Shaping an antibody Fv against a bacterial anaerobic benzoate catabolism regulator

The surface covered on this target, a bacterial transcriptional regulator of anaerobic benzoate catabolism, is a run of short helices and their connecting loops. It is rich in lysine and arginine, with small polar and hydrophobic residues in between. All structures and outcomes here are model predictions, and none has been checked by experiment.

The target sequence: MNLHEIGHWIKANRRVKKLTQAEMAKKCGISRVTLGKLERGEFGNTSVIALYYLVKALGYEIDFKPIRNFGLPTLDEIAEAKANKT

The starting Fv: VH: QVQLVQSGAEVKKPGASVKVSCKASGYTGTPGAMHWVRQAPGQGLEWMGETHWNDPDVTYNEKFKGKATMTRDTSTSTAYMELSSLRSEDTAVYYCTIQTVNGEVERYWGQGTLVTVSS VL: DIVMTQTPLSLSVTPGQPASISCRSSQSLLDDDDYNLLEWYLQKPGQSPKLLIYKASDRESGVPDRFSGSGSGTGFTLKISRVEAEDVGVYYCFQYRSYPDTFGGGTKLEIK

The predicted pose of the binder on its target:
């Protein structure tokens, strides 16, 4: 997910729970301004703590998935490509 | 049981400063916004601003910017409001209030702190 | 700033009779999801304020059902179906739709 997709996901899940922005912000211990920013995908000057409690209040937890190869070949893949070229 | 306990009454001279504290206890989970509300003698309620437990942002009523400074200490569950350059019109009862969400919405108020500014 | 105008400024009511308090906002209190961001408070003499109604019509836990809130947008009403001696105090409406949050001027309820 990119940041704007995360913002949209936050808004959609808040609306499914039928919570106002004001109520969700109070539940998470964050300002209404911060919640508005997060829902717009504007994460630049917001606390990681704010995001953590918001996600938790929506009934989710943060998990990390590896990016496959980071878009770069591994040393093994480079070696295989060289071997196949000849 | 949730409680908000505020610091005691203060008598100050014009030009001085005062710092009111509000200690929250007895709640489970994350407390919500801590609001500050004032009530001048014989007058209505006036919202001054709010702090947030999980957010460094402070939202002030523009009327009180420069007069009030709101902070919090998460390690002691205590919110603070400092009033500077006190004048007689700052005489009021200052309340802290917090809303918790524990399945239902519940709101708790501190007992109020009387700040009297007299020459 | 959203201006909250309460009427009447004071009320004298015979015990057991109904009371009605109006609150008008200078701007709509509906949020993007059509919730009304309005609360009603009672401050009894010598006490801190106490929440009665949130979201314009939802009663706080422990508030008697003789209290009801209604209205939408810019006009709101708090009704007490049968006033009791314990209902004496000053009633405030409060909006949190737009910063700064604002209270109405208050309505004093007294017993005749």
């Amino acid at each position: 997910m990119n940041l704007h997709e995360i913002g949209h996901w936050i808004k959609a899940n808040r609306r499914v729970k039928k919570l106002t922005q004001a109520e969700m912000a109070k539940k998470c211990g964050i300002s209404r301004v911060t919640l508005g920013k997060l829902e717009r995908g504007e994460f630049g000057n917001t606390s990681v703590i704010a995001l953590y409690y918001l996600v938790k209040a929506l009934g989710y937890e943060i998990d990390f998935k590896p990016i496959r190869n980071f878009g770069l070949p591994t040393l093994d893949e480079i070696a295989e490509a060289k071997a196949n070229k000849t | 049981q949730v409680q908000l306990v505020q610091s005691g009454a203060e008598v100050k001279k014009p030009g001085a400063s005062v710092k009111v504290s509000c200690k929250a206890s007895g709640y489970t989970g994350t407390p919500g916004a801590m609001h500050w509300v004032r009530q001048a003698p014989g007058q209505g309620l006036e919202w001054m601003g709010e702090t947030h437990w999980n957010d460094p942002d402070v939202t002030y009523n523009e009327k009180f910017k420069g007069k009030a400074t709101m902070t919090r200490d998460t390690s002691t569950s205590t919110a603070y409001m400092e009033l500077s350059s006190l004048r007689s019109e700052d005489t009021a009862v200052y309340y802290c209030t917090i809303q918790t969400v524990n399945g239902e919405v519940e709101r708790y108020w501190g007992q109020g702190t009387l700040v009297t500014v007299s020459s | 700033d959203i201006v909250m105008t309460q009427t009447p400024l004071s009320l004298s009511v015979t015990p057991g009779q109904p009371a009605s308090i109006s609150c008008r906002s200078s701007q709509s209190l509906l949020d993007d999801d059509d919730y009304n961001l309005l609360e009603w408070y009672l401050q009894k003499p010598g006490q801190s304020p106490k929440l009665l109604i949130y979201k314009a019509s939802d009663r706080e836990s422990g508030v008697p059902d003789r209290f009801s809130g209604s209205g939408s947008g810019t006009g709101f009403t708090l009704k007490i179906s049968r006033v009791e001696a314990e209902d004496v105090g000053v009633y405030y409406c409060f909006q949190y739709r737009s910063y700064p949050d604002t209270f109405g001027g208050g309505t004093k309820l007294e017993i005749k």

Numbering runs sequentially along each chain rather than following an antibody scheme. Each mutant is made from the best design so far, the parent, and compared with it. The first parent is the starting Fv, which the model cannot place on the target with confidence.

Following K to Y at light-chain position 55, the Fv is predicted to bind less tightly. An aromatic ring replaces a positive charge in CDR-L2, but neither version has a reliable pose from which to read a cause.

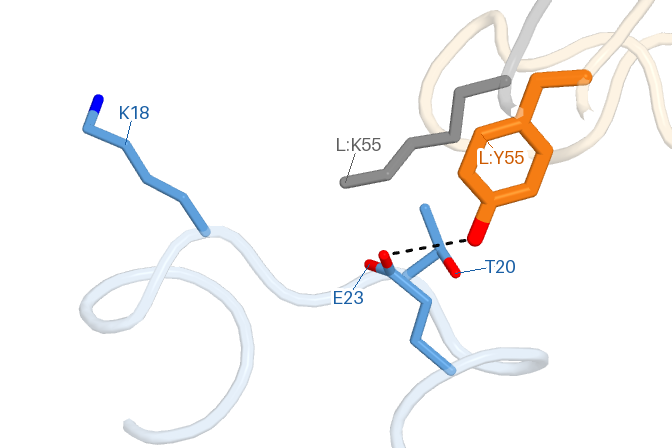
Light-chain K to Y at position 55, with the old side chain gray, the new one orange and target K18, T20 and E23 blue. Here and below, any dashes link polar atoms that lie close in one sampled model; some don't hold up in repeat predictions, and the text doesn't count them.

Against the parent, a mutant combining heavy-chain N to H at position 54, heavy-chain V to S at 101 and light-chain Y to W at 96 likely loses on binding. Its placement remains uncertain, and the three effects cannot be separated.

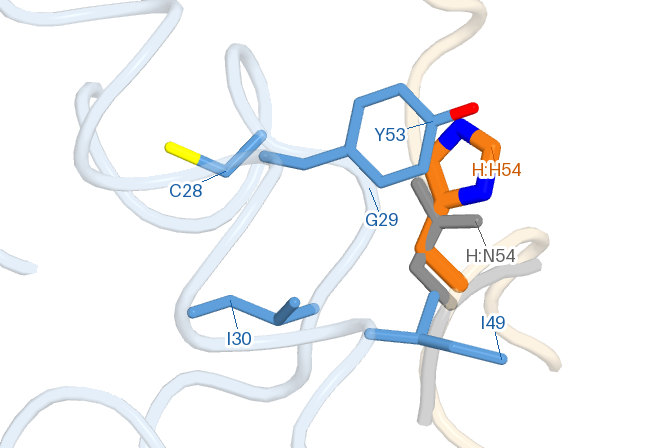
Heavy-chain N to H at position 54, with target C28, G29, I30, I49 and Y53.

Introduced into CDR-L3, D to L at light-chain position 101 is a neutral change for predicted binding. With the Fv still unsettled on the target, this says little about the acid's value in a formed interface. The parent stays.

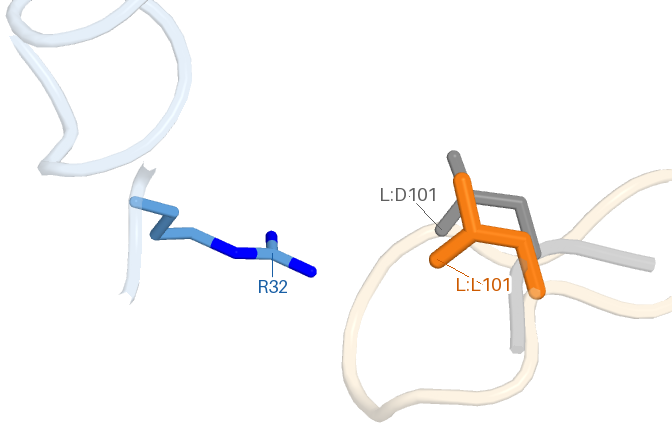
Light-chain D to L at position 101, with target R32.

If the Fv takes on heavy-chain H to L at position 52, with light-chain K to T at 55 and Y to M at 99, its engagement will likely be impaired. Again there is no dependable pose. Both mutants lacking light-chain K55 have fared worse, although this one has two other possible causes.

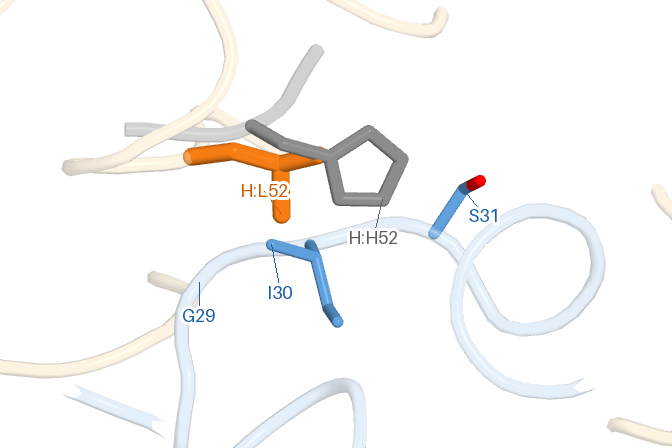
Heavy-chain H to L at position 52, with target G29, I30 and S31.

With light-chain D to N at position 31, L to A at 37 and D to V at 101 in place, modelled binding is weaker than the parent's. Two acids and some hydrophobic bulk disappear from the light-chain loops, but there are no trustworthy contacts to explain the loss.

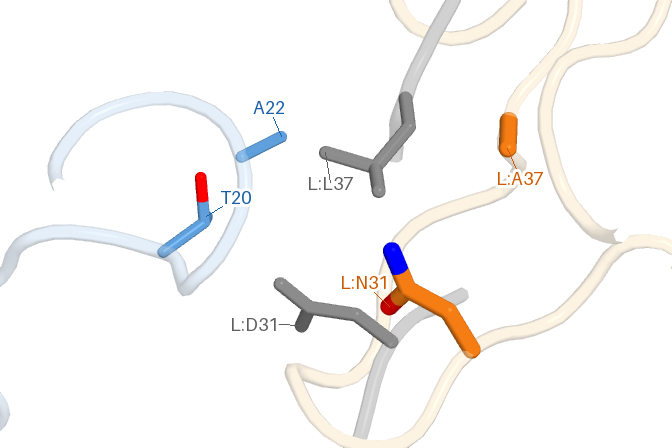
Light-chain L to A at position 37 and D to N at 31, with target T20 and A22.

Under A to V at heavy-chain position 33, predicted binding is better, and the Fv now takes a defined pose. The CDR-H1 valine packs against target K26 and G29, where a helix ends and turns. Glycine leaves the backbone exposed and lysine offers a long aliphatic stem, so two extra methyl groups plausibly fill space that alanine leaves open. This mutant becomes the parent.

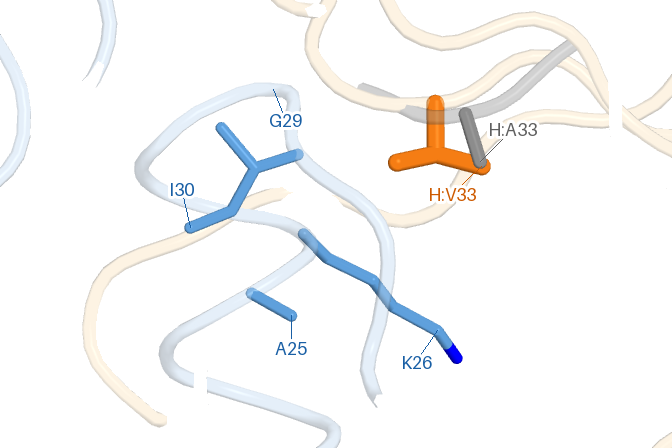
Heavy-chain A to V at position 33, with target A25, K26, G29 and I30.

Following N to D at heavy-chain position 102, the Fv is expected to bind about as tightly as the parent. The CDR-H3 asparagine hydrogen-bonds to target K27, whereas the aspartate makes no lasting contact despite its complementary charge. That bond seems dispensable, but the parent keeps its asparagine.

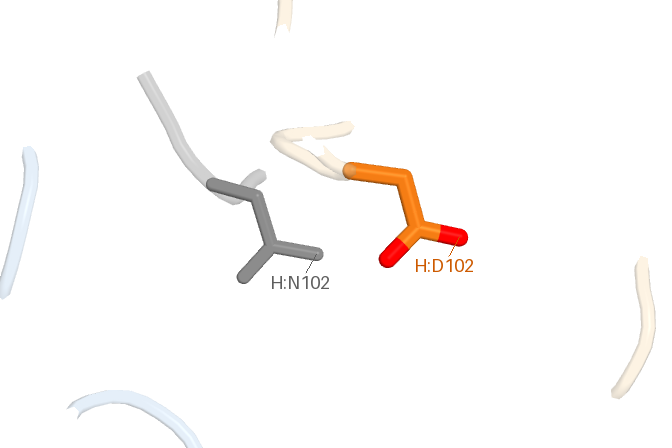
Heavy-chain N to D at position 102, with the old binder laid onto the new pose and no target residue near enough to draw.

Against the parent, Q to G at heavy-chain position 99 likely wins on binding. The CDR-H3 glutamine packs on target K26 and hydrogen-bonds to it, while glycine only grazes it. In exchange, light-chain E39 forms a salt bridge with that lysine and heavy-chain V105 packs on target E23. Removing the side chain may give the lysine room to reach a charged partner and let the loop settle closer. The glycine is carried forward.

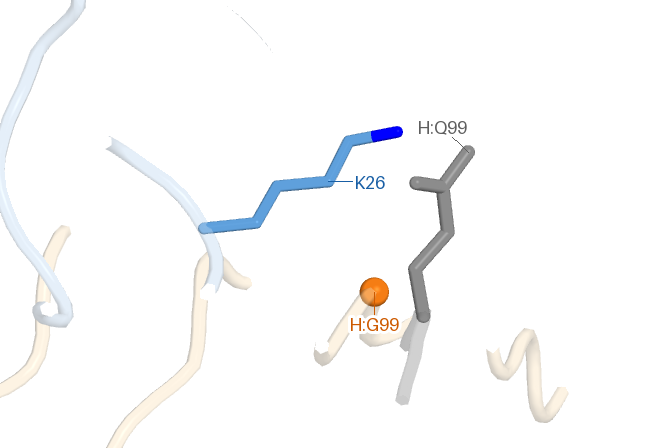
Heavy-chain Q to G at position 99, with target K26.

Introduced into CDR-H2, D to K at heavy-chain position 55 is a large setback for predicted binding. The aspartate packs on target I30 and hydrogen-bonds to target T34 and the backbone of target S31; with lysine, the whole pose becomes uncertain. A short carboxylate suits the start of a helix, where backbone amides and hydroxyls offer hydrogen bonds. A long, positive side chain cannot accept them, which probably accounts for the loss.

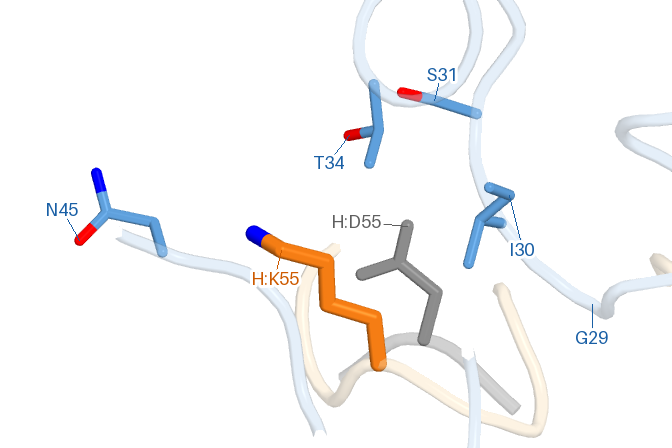
Heavy-chain D to K at position 55, with target G29, I30, S31, T34 and N45.

If the Fv takes on G to H at heavy-chain position 32, its engagement will likely be preserved. Either residue only brushes target K26 and G29. Heavy-chain V101 gains a backbone hydrogen bond to target K27, while heavy-chain D55 loses its bond to the target S31 backbone. Two salt bridges also go, heavy-chain E50 with target R32 and light-chain E39 with target K26. These contacts alone do not explain a tie, and the histidine is not kept.

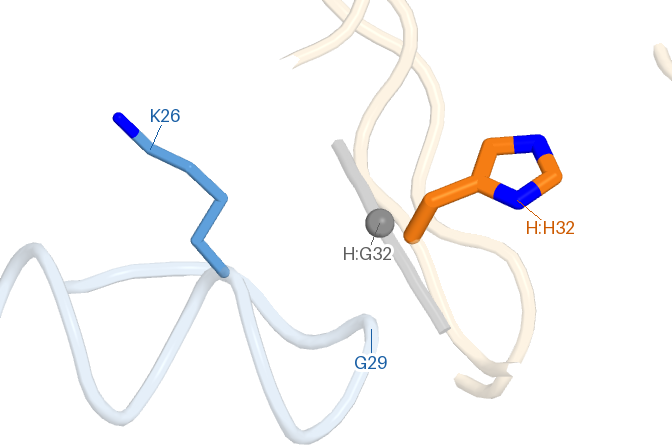
Heavy-chain G to H at position 32, with target K26 and G29.

With T to L at heavy-chain position 59, computed binding is stronger than the parent's. Threonine hardly reaches target S31, but leucine packs on target V33, a natural hydrophobic partner. Nearby in CDR-H2, heavy-chain P56 now rests on target S47, and heavy-chain D57 packs and hydrogen-bonds with target S31. These gains apparently outweigh losing the packing of heavy-chain N54 on target I49 and the hydrogen bonds from light-chain Y99 to target R32. This is the new parent.

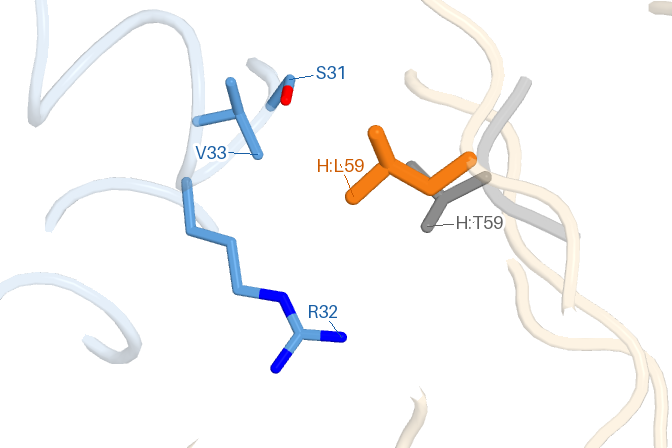
Heavy-chain T to L at position 59, with target S31, R32 and V33.

Under heavy-chain N to H at position 54 and L to K at 59, together with light-chain Y to S at 99, predicted binding is far worse and the pose is no longer reliable. In the parent, the asparagine hydrogen-bonds with the backbone of target C28 and G29 and packs on target G29 and Y53. Histidine may fit that turn poorly, and lysine puts a charge where leucine meets target V33. The tyrosine has only a glancing contact with target R32, so the heavy-chain substitutions are the likelier causes, though none is isolated.

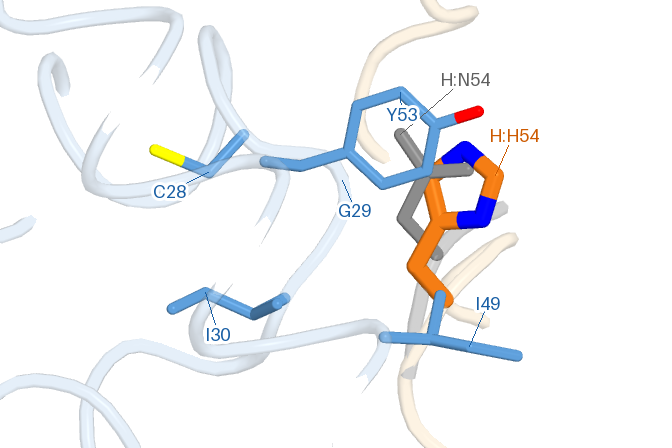
Heavy-chain N to H at position 54, with target C28, G29, I30, I49 and Y53.

Following D to G at light-chain position 34, the Fv should bind about as tightly as before. Neither residue keeps contact with the target from this CDR-L1 position, which fits the unchanged prediction. The parent stays.

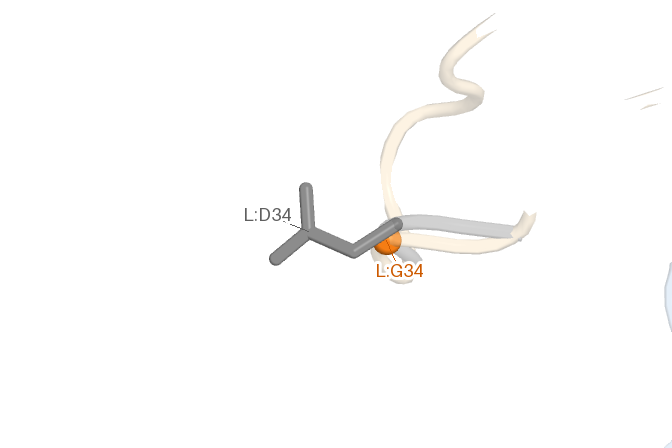
Light-chain D to G at position 34, with no target residue near enough to draw.

Against the parent, heavy-chain M to I at position 34 and T to I at 100, combined with light-chain Y to M at 99, likely wins on binding. Methionine packs on target R32, which tyrosine scarcely reaches, perhaps because a flexible chain can lie along the arginine's stem. Heavy-chain position 34 makes no steady contact before or after, and position 100 gives up a faint one with target K26, so any help from the isoleucines is probably indirect. Heavy-chain V101 gains packing on that lysine, while light-chain E39 loses its salt bridge to it. The credit cannot be divided, and all three are carried forward.

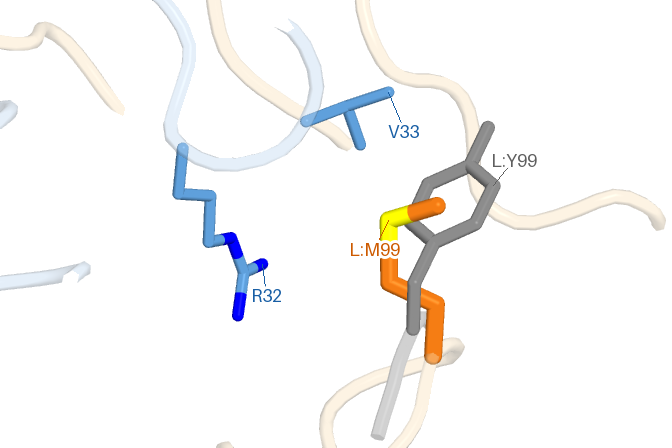
Light-chain Y to M at position 99, with target R32 and V33.

Introduced together, heavy-chain P to A at position 56, heavy-chain R to L at 107 and light-chain L to I at 37 are a large setback for predicted binding. Isoleucine packs on target T20 as leucine does, and removing the arginine takes a like charge away from target K26. However, alanine loses the proline's contact with target S47, heavy-chain P31 leaves target C28, and heavy-chain V101 leaves target E23 and K26. New packing of heavy-chain V105 on target K27 does not appear to compensate. The proline or arginine may be holding a loop in shape, but this mutant cannot tell us which.

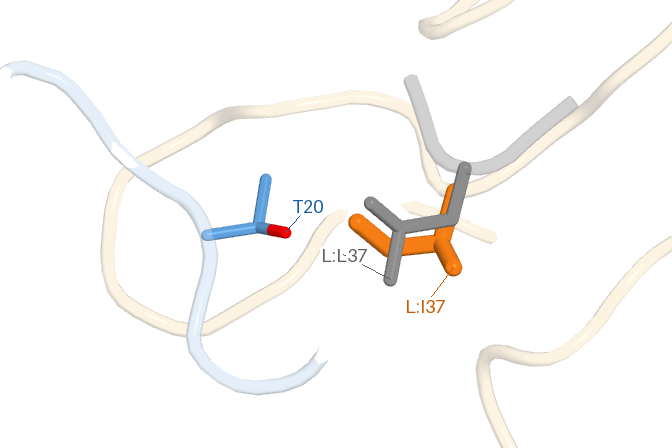
Light-chain L to I at position 37, with target T20.

The best design is therefore the last parent, carrying heavy-chain V33, I34, L59, G99 and I100 and light-chain M99. It has a confident modelled interface and is predicted to bind far better than the starting Fv.

Its sequence: VH: QVQLVQSGAEVKKPGASVKVSCKASGYTGTPGVIHWVRQAPGQGLEWMGETHWNDPDVLYNEKFKGKATMTRDTSTSTAYMELSSLRSEDTAVYYCTIGIVNGEVERYWGQGTLVTVSS VL: DIVMTQTPLSLSVTPGQPASISCRSSQSLLDDDDYNLLEWYLQKPGQSPKLLIYKASDRESGVPDRFSGSGSGTGFTLKISRVEAEDVGVYYCFQYRSMPDTFGGGTKLEIK

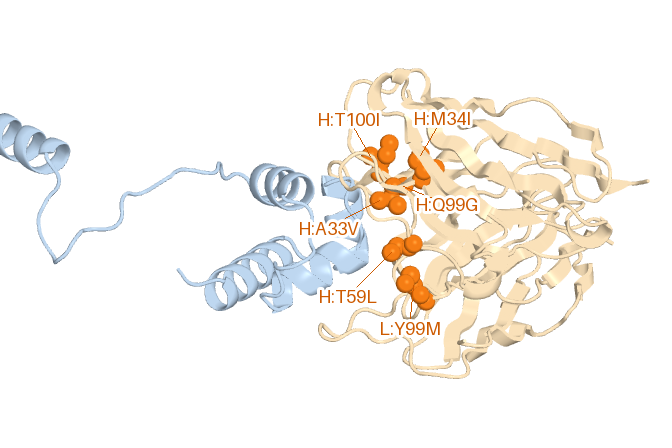
The final complex, with the target pale blue, the binder pale orange and side chains that differ from the start as orange spheres.

For this target, the predictions favor a binder that grips the stretch from C28 to T34 with CDR-H2. Heavy-chain N54 and D55 supply short hydrogen-bonding side chains, supported by H52, the W53 backbone, P56 and D57. Around them, the model prefers aliphatic packing: valine at heavy-chain 33 against target K26, leucine at heavy-chain 59 against target V33, and heavy-chain V101 and V105 along the helix bearing target E23. Glycine suits heavy-chain 99, and methionine at light-chain 99 fits against target R32, though its benefit appears only in combination.

Complementary charges complete the modelled interface. Heavy-chain E50 and light-chain D101 pair with target R32, light-chain D33 with target R14 and R15, and light-chain K55 with target E23. The predictions argue most clearly against lysine at heavy-chain 55. More tentatively, they warn against replacing light-chain K55 or heavy-chain N54, P56 or L59, and against assuming that a mutant which removes an apparent repulsion, as at heavy-chain R107, will be better overall.